The binder covers a largely hydrophobic surface of a C-type cytochrome from Pseudomonadota: the helical stretch at the start of the chain and a neighbouring helical patch, with charged side chains at the edge.

Target sequence: MKRFTQAILTAALCSSLPALADATDAVARGRYLVEVADCNGCHTAGFAESGGAVPEADRLTGMNVGFSGPWGVSYPANLRLSAAGMSERDWLARARAGGLPPMPWPALKAMSDTDLRAIYAYLRALGPAGVAAPGALPPGAPIPTAHFVFVPQPPTRVASAAGKH

Starting design, an 86-residue minibinder that meets this surface with two helices: SDHEVLLRLQVRTMKEEPKKIMKTVIKMGKAHLKKMKKENPGISKKEIKEFIDDLMEVLKIPTKTFKKTVKAFKKESRAKAKAAAQ

In silico complex, binder last:
Amino acid sequence: MKRFTQAILTAALCSSLPALADATDAVARGRYLVEVADCNGCHTAGFAESGGAVPEADRLTGMNVGFSGPWGVSYPANLRLSAAGMSERDWLARARAGGLPPMPWPALKAMSDTDLRAIYAYLRALGPAGVAAPGALPPGAPIPTAHFVFVPQPPTRVASAAGKH
Amino acid sequence: SDHEVLLRLQVRTMKEEPKKIMKTVIKMGKAHLKKMKKENPGISKKEIKEFIDDLMEVLKIPTKTFKKTVKAFKKESRAKAKAAAQ
Repeated sequence: MKRFTQAILTAALCSSLPALADATDAVARGRYLVEVADCNGCHTAGFAESGGAVPEADRLTGMNVGFSGPWGVSYPANLRLSAAGMSERDWLARARAGGLPPMPWPALKAMSDTDLRAIYAYLRALGPAGVAAPGALPPGAPIPTAHFVFVPQPPTRVASAAGKH
Repeated sequence: SDHEVLLRLQVRTMKEEPKKIMKTVIKMGKAHLKKMKKENPGISKKEIKEFIDDLMEVLKIPTKTFKKTVKAFKKESRAKAKAAAQ
């Protein structure tokens, strides 16, 4: 009776100390990866414009400004809500599945599982915030939001060709 | 400071760990109780209650242990940050 409960306690404590260290290291690593991969550049409203002066508690909540192109319109997801609504397993699967431009899905597909789990740990530590970003729109759909035209545009004007003839 | 923001996130993560440990202990305890009943079909209700009471005492320990660990972690992390700033 008491031998079993003592064995459970010992096993739980012995496994939990390394797990605790791993979890805190993952949060630190995830925070770093979010910074160097520039997740804030698109997933945090006003981040680039303010030079990164958005309080950390307000970051990574997505945007309602779309990216228009041949794919229709894609929106930067609210990563705080995404991570809160997914298991870690589903988070990894989502990163591997890919999605719409301009999100660099090939970069996420190249990240190690350990680094994807670290980003997840950071997002979970931040917790849920904000509201969901709009869902993607198909090509040709009316666009109800502000949006970037993320398609190469022809040159606007060539220097005057008055001398052509 | 940037260090204090990270420390708060790490401590928030640490505070969830007792819950995970308690969940694991409960899972292992349920599995062991099932094994006890299978191997001892005549096991008394008293013996089952004694096992459950012992398990409940074990479940009190993770929270106290992690509170002490959090305090130590905060102290060490702040000392590291102070040393790095010199």

All structures here are computed, and each change's effect on binding is calculated rather than measured.

## Candidate 1

Problem: How does V5->S, early in the binder's first helix, compare with the starting design?

Solution: It is favored by the calculation and becomes the current lead. Valine rests against target E56, whereas serine only grazes E56 and R31. A small polar group may suit this charged edge, though these contacts do not clearly explain the gain. Elsewhere, binder P62 meets target L9 and binder D54 leaves target T5.

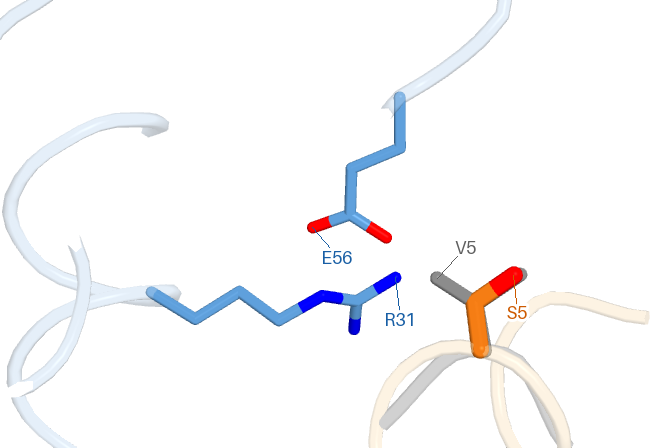
V5->S beside target R31 and E56, with the old side chain gray, the new one orange and target residues blue. Only one of the repeated predictions is pictured each time, with dashes for its possible hydrogen bonds; the description keeps to bonds found in a majority of the models.

## Candidate 2

Problem: What follows from L9->R in the first helix?

Solution: The calculation strongly disfavors it. Binder L9 sits against target Y122, A125 and L126, and with arginine the binder cannot be reliably placed. This hydrophobic patch probably accommodates a charge poorly.

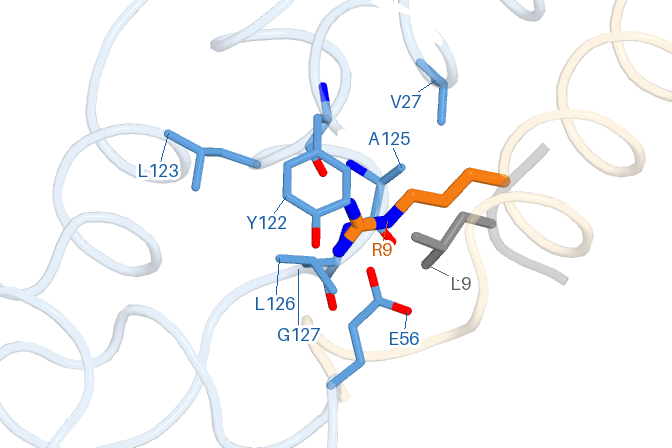
L9->R overlaid on the earlier pose, near target Y122, A125 and L126.

## Candidate 3

Problem: How does L6->F + I61->N, one change in each helix, fare?

Solution: The pair is strongly disfavored. In the current lead, binder L6 contacts target V27, A28 and R31, and binder I61 contacts target L9. The candidate has no dependable modelled position. Crowding by the ring or loss of a hydrophobic contact could be responsible, but the two cannot be separated.

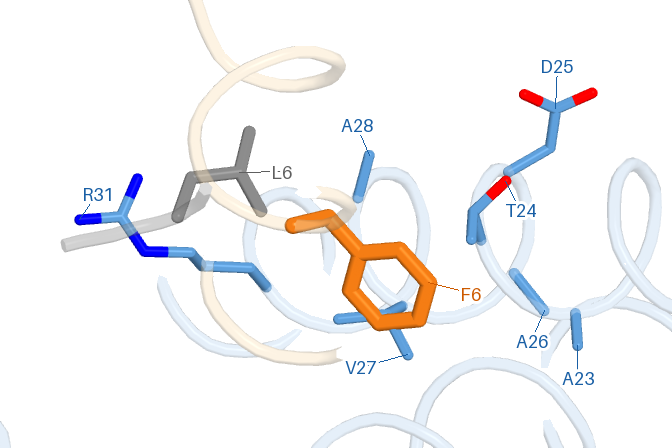
L6->F overlaid on the earlier pose, near target V27, A28 and R31.

## Candidate 4

Problem: What does D2->S do at the beginning of the first helix?

Solution: It is heavily disfavored by the calculation. Aspartate forms a salt bridge with target R31, which uncharged serine cannot reproduce. No trustworthy complex emerges, however, so the role of that loss is uncertain.

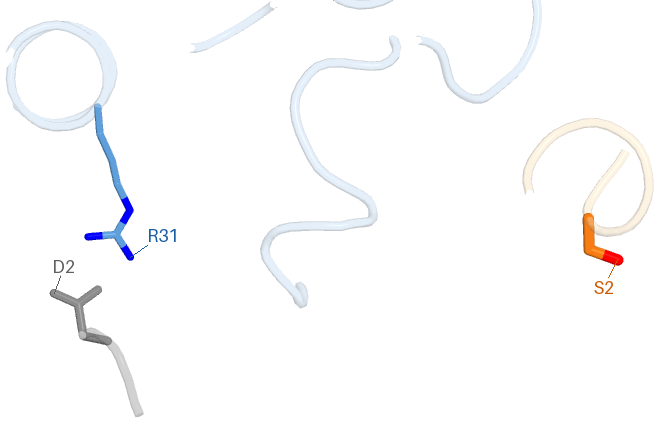
D2->S overlaid on the earlier pose, beside target R31.

## Candidate 5

Problem: How is V58->Y, in the second helix, judged?

Solution: The calculation disfavors it by a wide margin. Valine lies against target T5 and L9, while the tyrosine variant finds no reliable placement. The ring may be too large for the space between the helices.

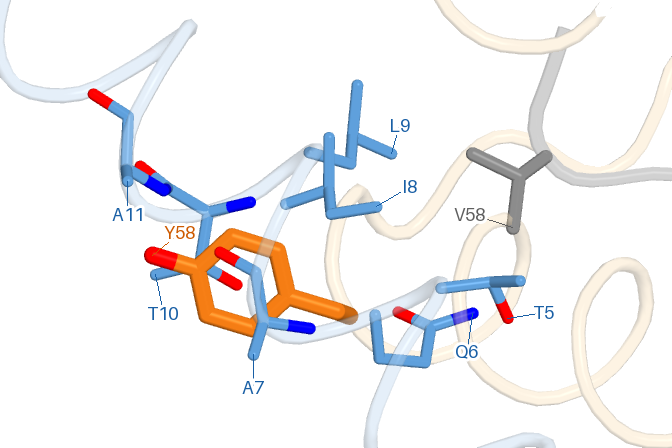
V58->Y superimposed on the earlier pose, near target T5, I8 and L9.

## Candidate 6

Problem: What happens with a large aromatic side chain, D2->W?

Solution: It is strongly disfavored. Tryptophan cannot keep the salt bridge to target R31, and the binder's position becomes uncertain. Since small serine fares similarly, bulk alone is an unlikely explanation.

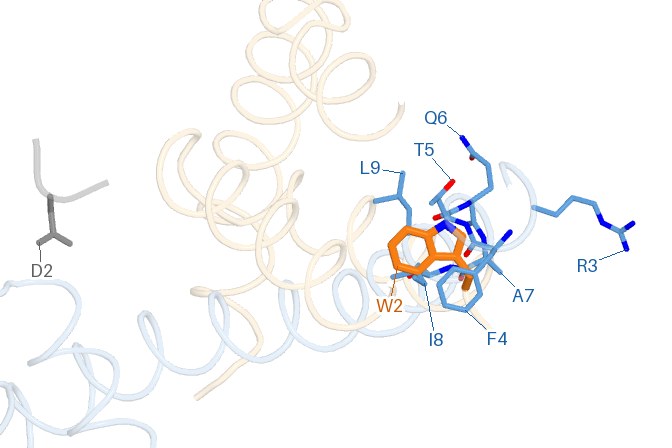
D2->W superimposed on the earlier pose, with target R3 through L9 drawn.

## Candidate 7

Problem: What is the effect of P62->L in the second helix?

Solution: It is strongly favored by the calculation and joins V5->S in the current lead. Proline contacts only target L9, while leucine reaches L9, A12 and L13. It probably covers this hydrophobic face better, and may steady the helix by restoring a backbone hydrogen bond donor. Elsewhere, binder S5 gains a hydrogen bond to target E56, binder D54 regains target T5, and binder P18 replaces M14 against target L20.

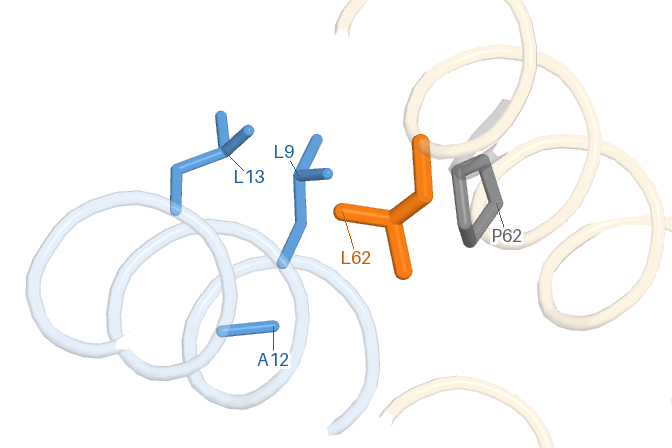
P62->L with target L9, A12 and L13.

## Candidate 8

Problem: Does T13->A, in the first helix, alter the prediction?

Solution: The calculation is essentially indifferent, so the current lead stays. Threonine rests on target A23 and V27, which alanine scarcely reaches. New contacts from binder M14 and T69 to target L20 may compensate.

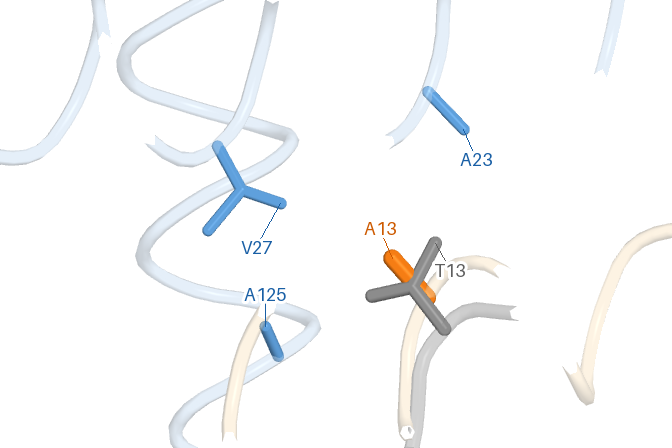
T13->A with target A23, V27 and A125.

## Candidate 9

Problem: How does L55->F, in the second helix, compare?

Solution: It comes out about level and is not kept. Leucine only brushes target T5, whereas phenylalanine settles against it. An added contact need not improve predicted binding.

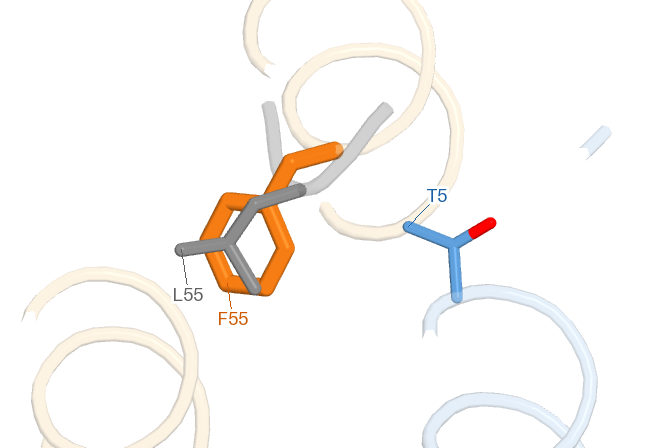
L55->F beside target T5.

## Candidate 10

Problem: What results from S5->I + T13->A, both in the first helix?

Solution: The pair is neither favored nor disfavored, and the current lead stands. Isoleucine trades serine's hydrogen bond to target E56 for simple packing, and alanine again draws back from target A23 and V27. As T13->A alone is neutral, that hydrogen bond seems dispensable.

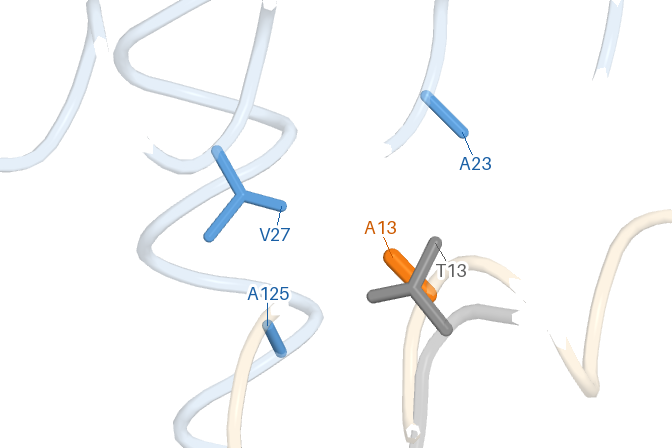
T13->A from this pair, with target A23, V27 and A125.

## Candidate 11

Problem: How does L9->F + V58->N, spanning both helices, fare?

Solution: The calculation disfavors it. Phenylalanine keeps leucine's contacts with target A125 and L126 but exchanges Y122 for E56. Asparagine retains valine's contacts with target T5 and L9, adding a hydrogen bond to the T5 backbone. A poorer ring fit or a polar amide on a greasy surface could outweigh that bond, though neither change is isolated.

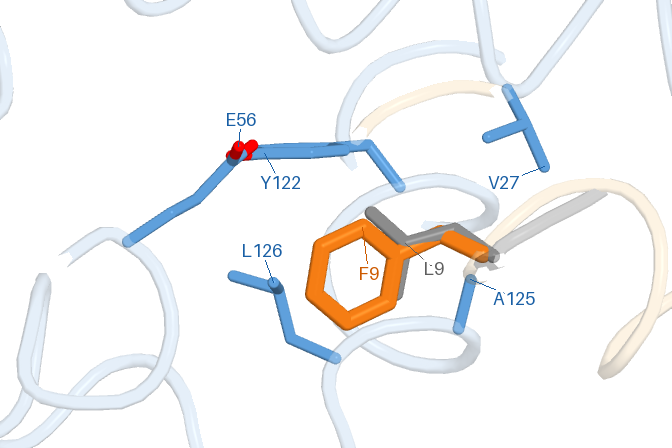
L9->F among target V27, E56, Y122, A125 and L126.

## Candidate 12

Problem: What does adding a methyl group through S5->T do?

Solution: The result is neutral, and serine stays. Threonine leans on target E56 without serine's hydrogen bond, again suggesting that the bond contributes little.

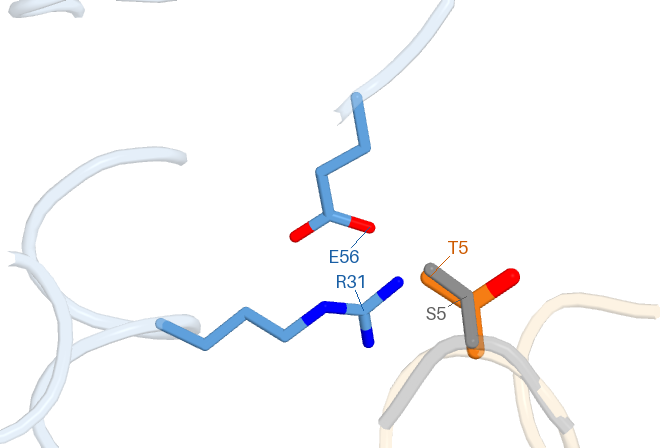
S5->T beside target R31 and E56.

## Candidate 13

Problem: How is L9->P, within the first helix, judged?

Solution: It is strongly disfavored by the calculation. Leucine's fit against target Y122, A125 and L126 gives way to a complex that cannot be modelled with confidence. Proline probably both underfills the patch and disturbs the helix.

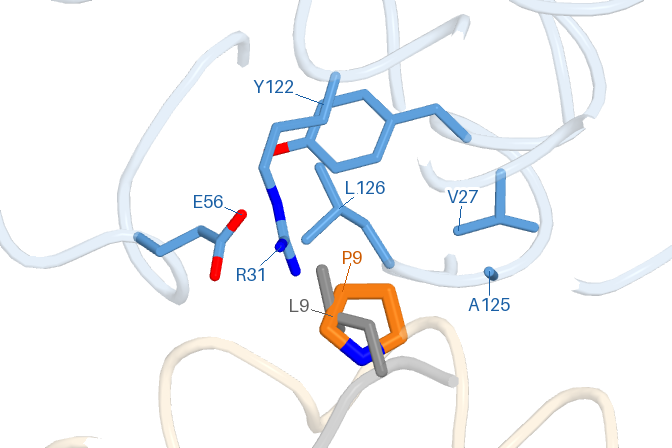
L9->P with target Y122, A125 and L126 among the residues drawn.

## Candidate 14

Problem: What comes of D2->T at the tip of the first helix?

Solution: The calculation shows no real preference, and aspartate stays. Threonine gives up the salt bridge and hardly reaches target R31, so the bridge is not essential here. Serine and tryptophan were tried before P62->L, which may make the design more tolerant, but the contacts do not settle the difference.

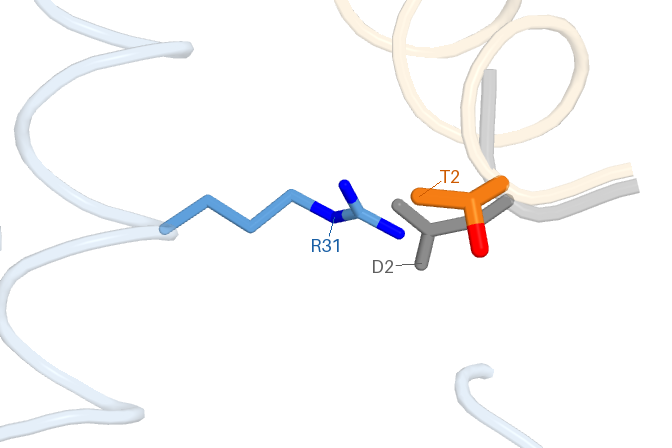
D2->T beside target R31.

## Candidate 15

Problem: What is the outcome of T13->A + P18->Q, both in the first helix?

Solution: The pair is favored by the calculation, and both changes enter the current lead. Alanine loosens threonine's contact with target A23 and V27, and glutamine loosens proline's with target L20. Meanwhile binder M14 regains target L20, binder E17 gains target A19, and binder F66 leaves target S16. Because T13->A alone is neutral, the gain likely depends on P18->Q, alone or in combination, perhaps because the helix is more regular without proline.

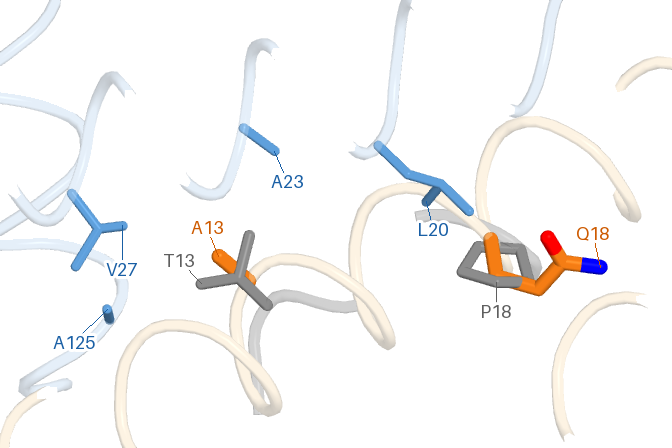
T13->A + P18->Q with target L20, A23, V27 and A125.

## Candidate 16

Problem: How does E17->W, midway along the first helix, compare?

Solution: It is disfavored. Both side chains lie against target A19 and L20, so the ring finds no new partner. Binder F66 shifts from target L20 to S16, and binder Q18 meets target L20. The added bulk may disturb neighbouring packing.

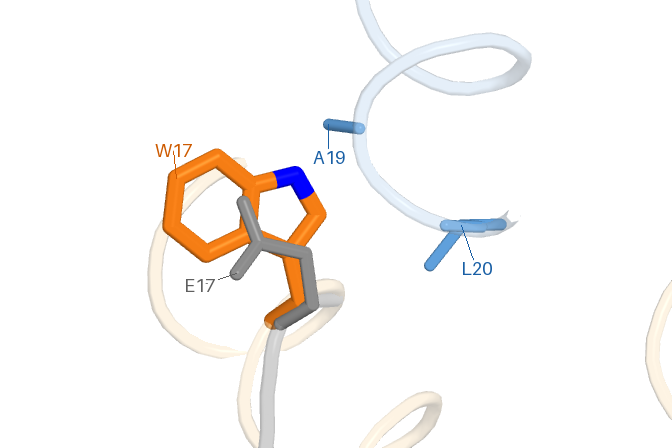
E17->W with target A19 and L20.

## Candidate 17

Problem: What does M14->F do in the same helix?

Solution: The calculation disfavors it. Phenylalanine contacts target L20 and T24, just as methionine does. Binder E17, I21 and F66 gain contacts, while binder S5 loses its hydrogen bond. These shifts offer no clear explanation, though flexible methionine may fit better than a rigid ring.

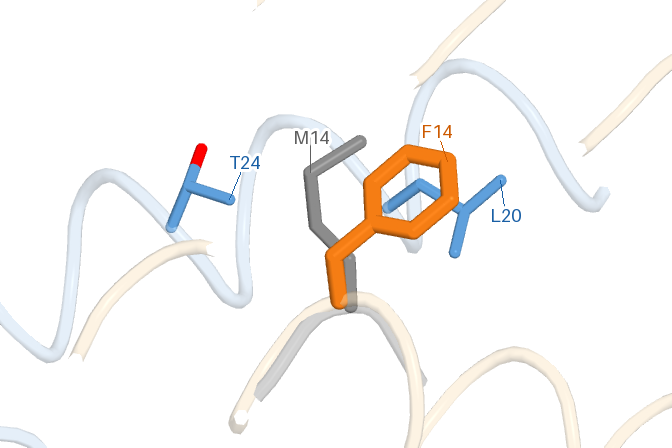
M14->F with target L20 and T24.

## Candidate 18

Problem: What follows from L6->Q, early in the first helix?

Solution: It is about even with the current lead and is not adopted. Glutamine preserves leucine's contacts with target A28 and R31, suggesting that this edge accepts a polar side chain of similar size.

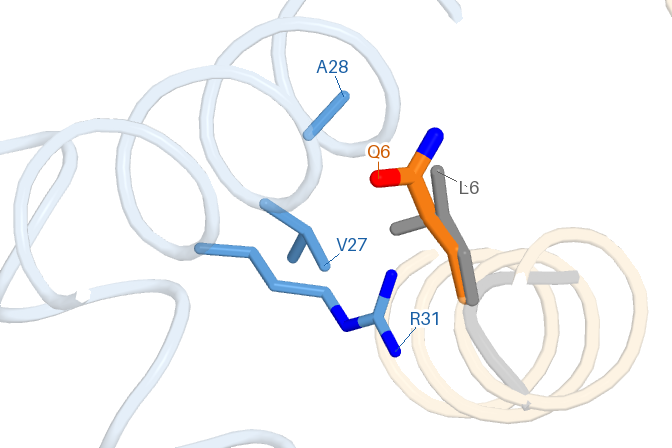
L6->Q with target V27, A28 and R31.

## What this target wants

The best design overall is candidate 15, carrying V5->S + T13->A + P18->Q + P62->L. The calculation strongly favors it over the start and models its interface with confidence.

Final sequence: SDHESLLRLQVRAMKEEQKKIMKTVIKMGKAHLKKMKKENPGISKKEIKEFIDDLMEVLKILTKTFKKTVKAFKKESRAKAKAAAQ

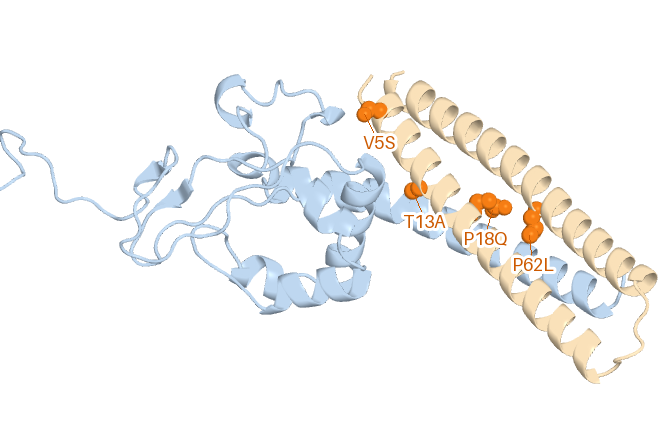
The whole final complex, with the target pale blue, the binder pale orange and side chains that differ from the start as orange spheres.

The predictions favor aliphatic side chains on two hydrophobic patches. Binder L9 covers target Y122, A125 and L126. Binder L62 covers target L9, A12 and L13, with compact V58 and I61 alongside. Between these patches, binder M14 and E17 are preferred to the aromatic replacements tried near target L20.

The charged edge is more permissive once L62 is present: binder position 5 accepts serine, threonine or isoleucine, and position 6 leucine or glutamine. Aspartate facing target R31 remains the cautious choice at binder position 2, although threonine is tolerated.

The predictions argue against proline at binder positions 9 and 62, and probably 18, as well as arginine at 9 and tyrosine at 58. Well-fitted hydrophobic packing on uninterrupted helices appears to matter more to predicted binding than extra bulk or an added hydrogen bond.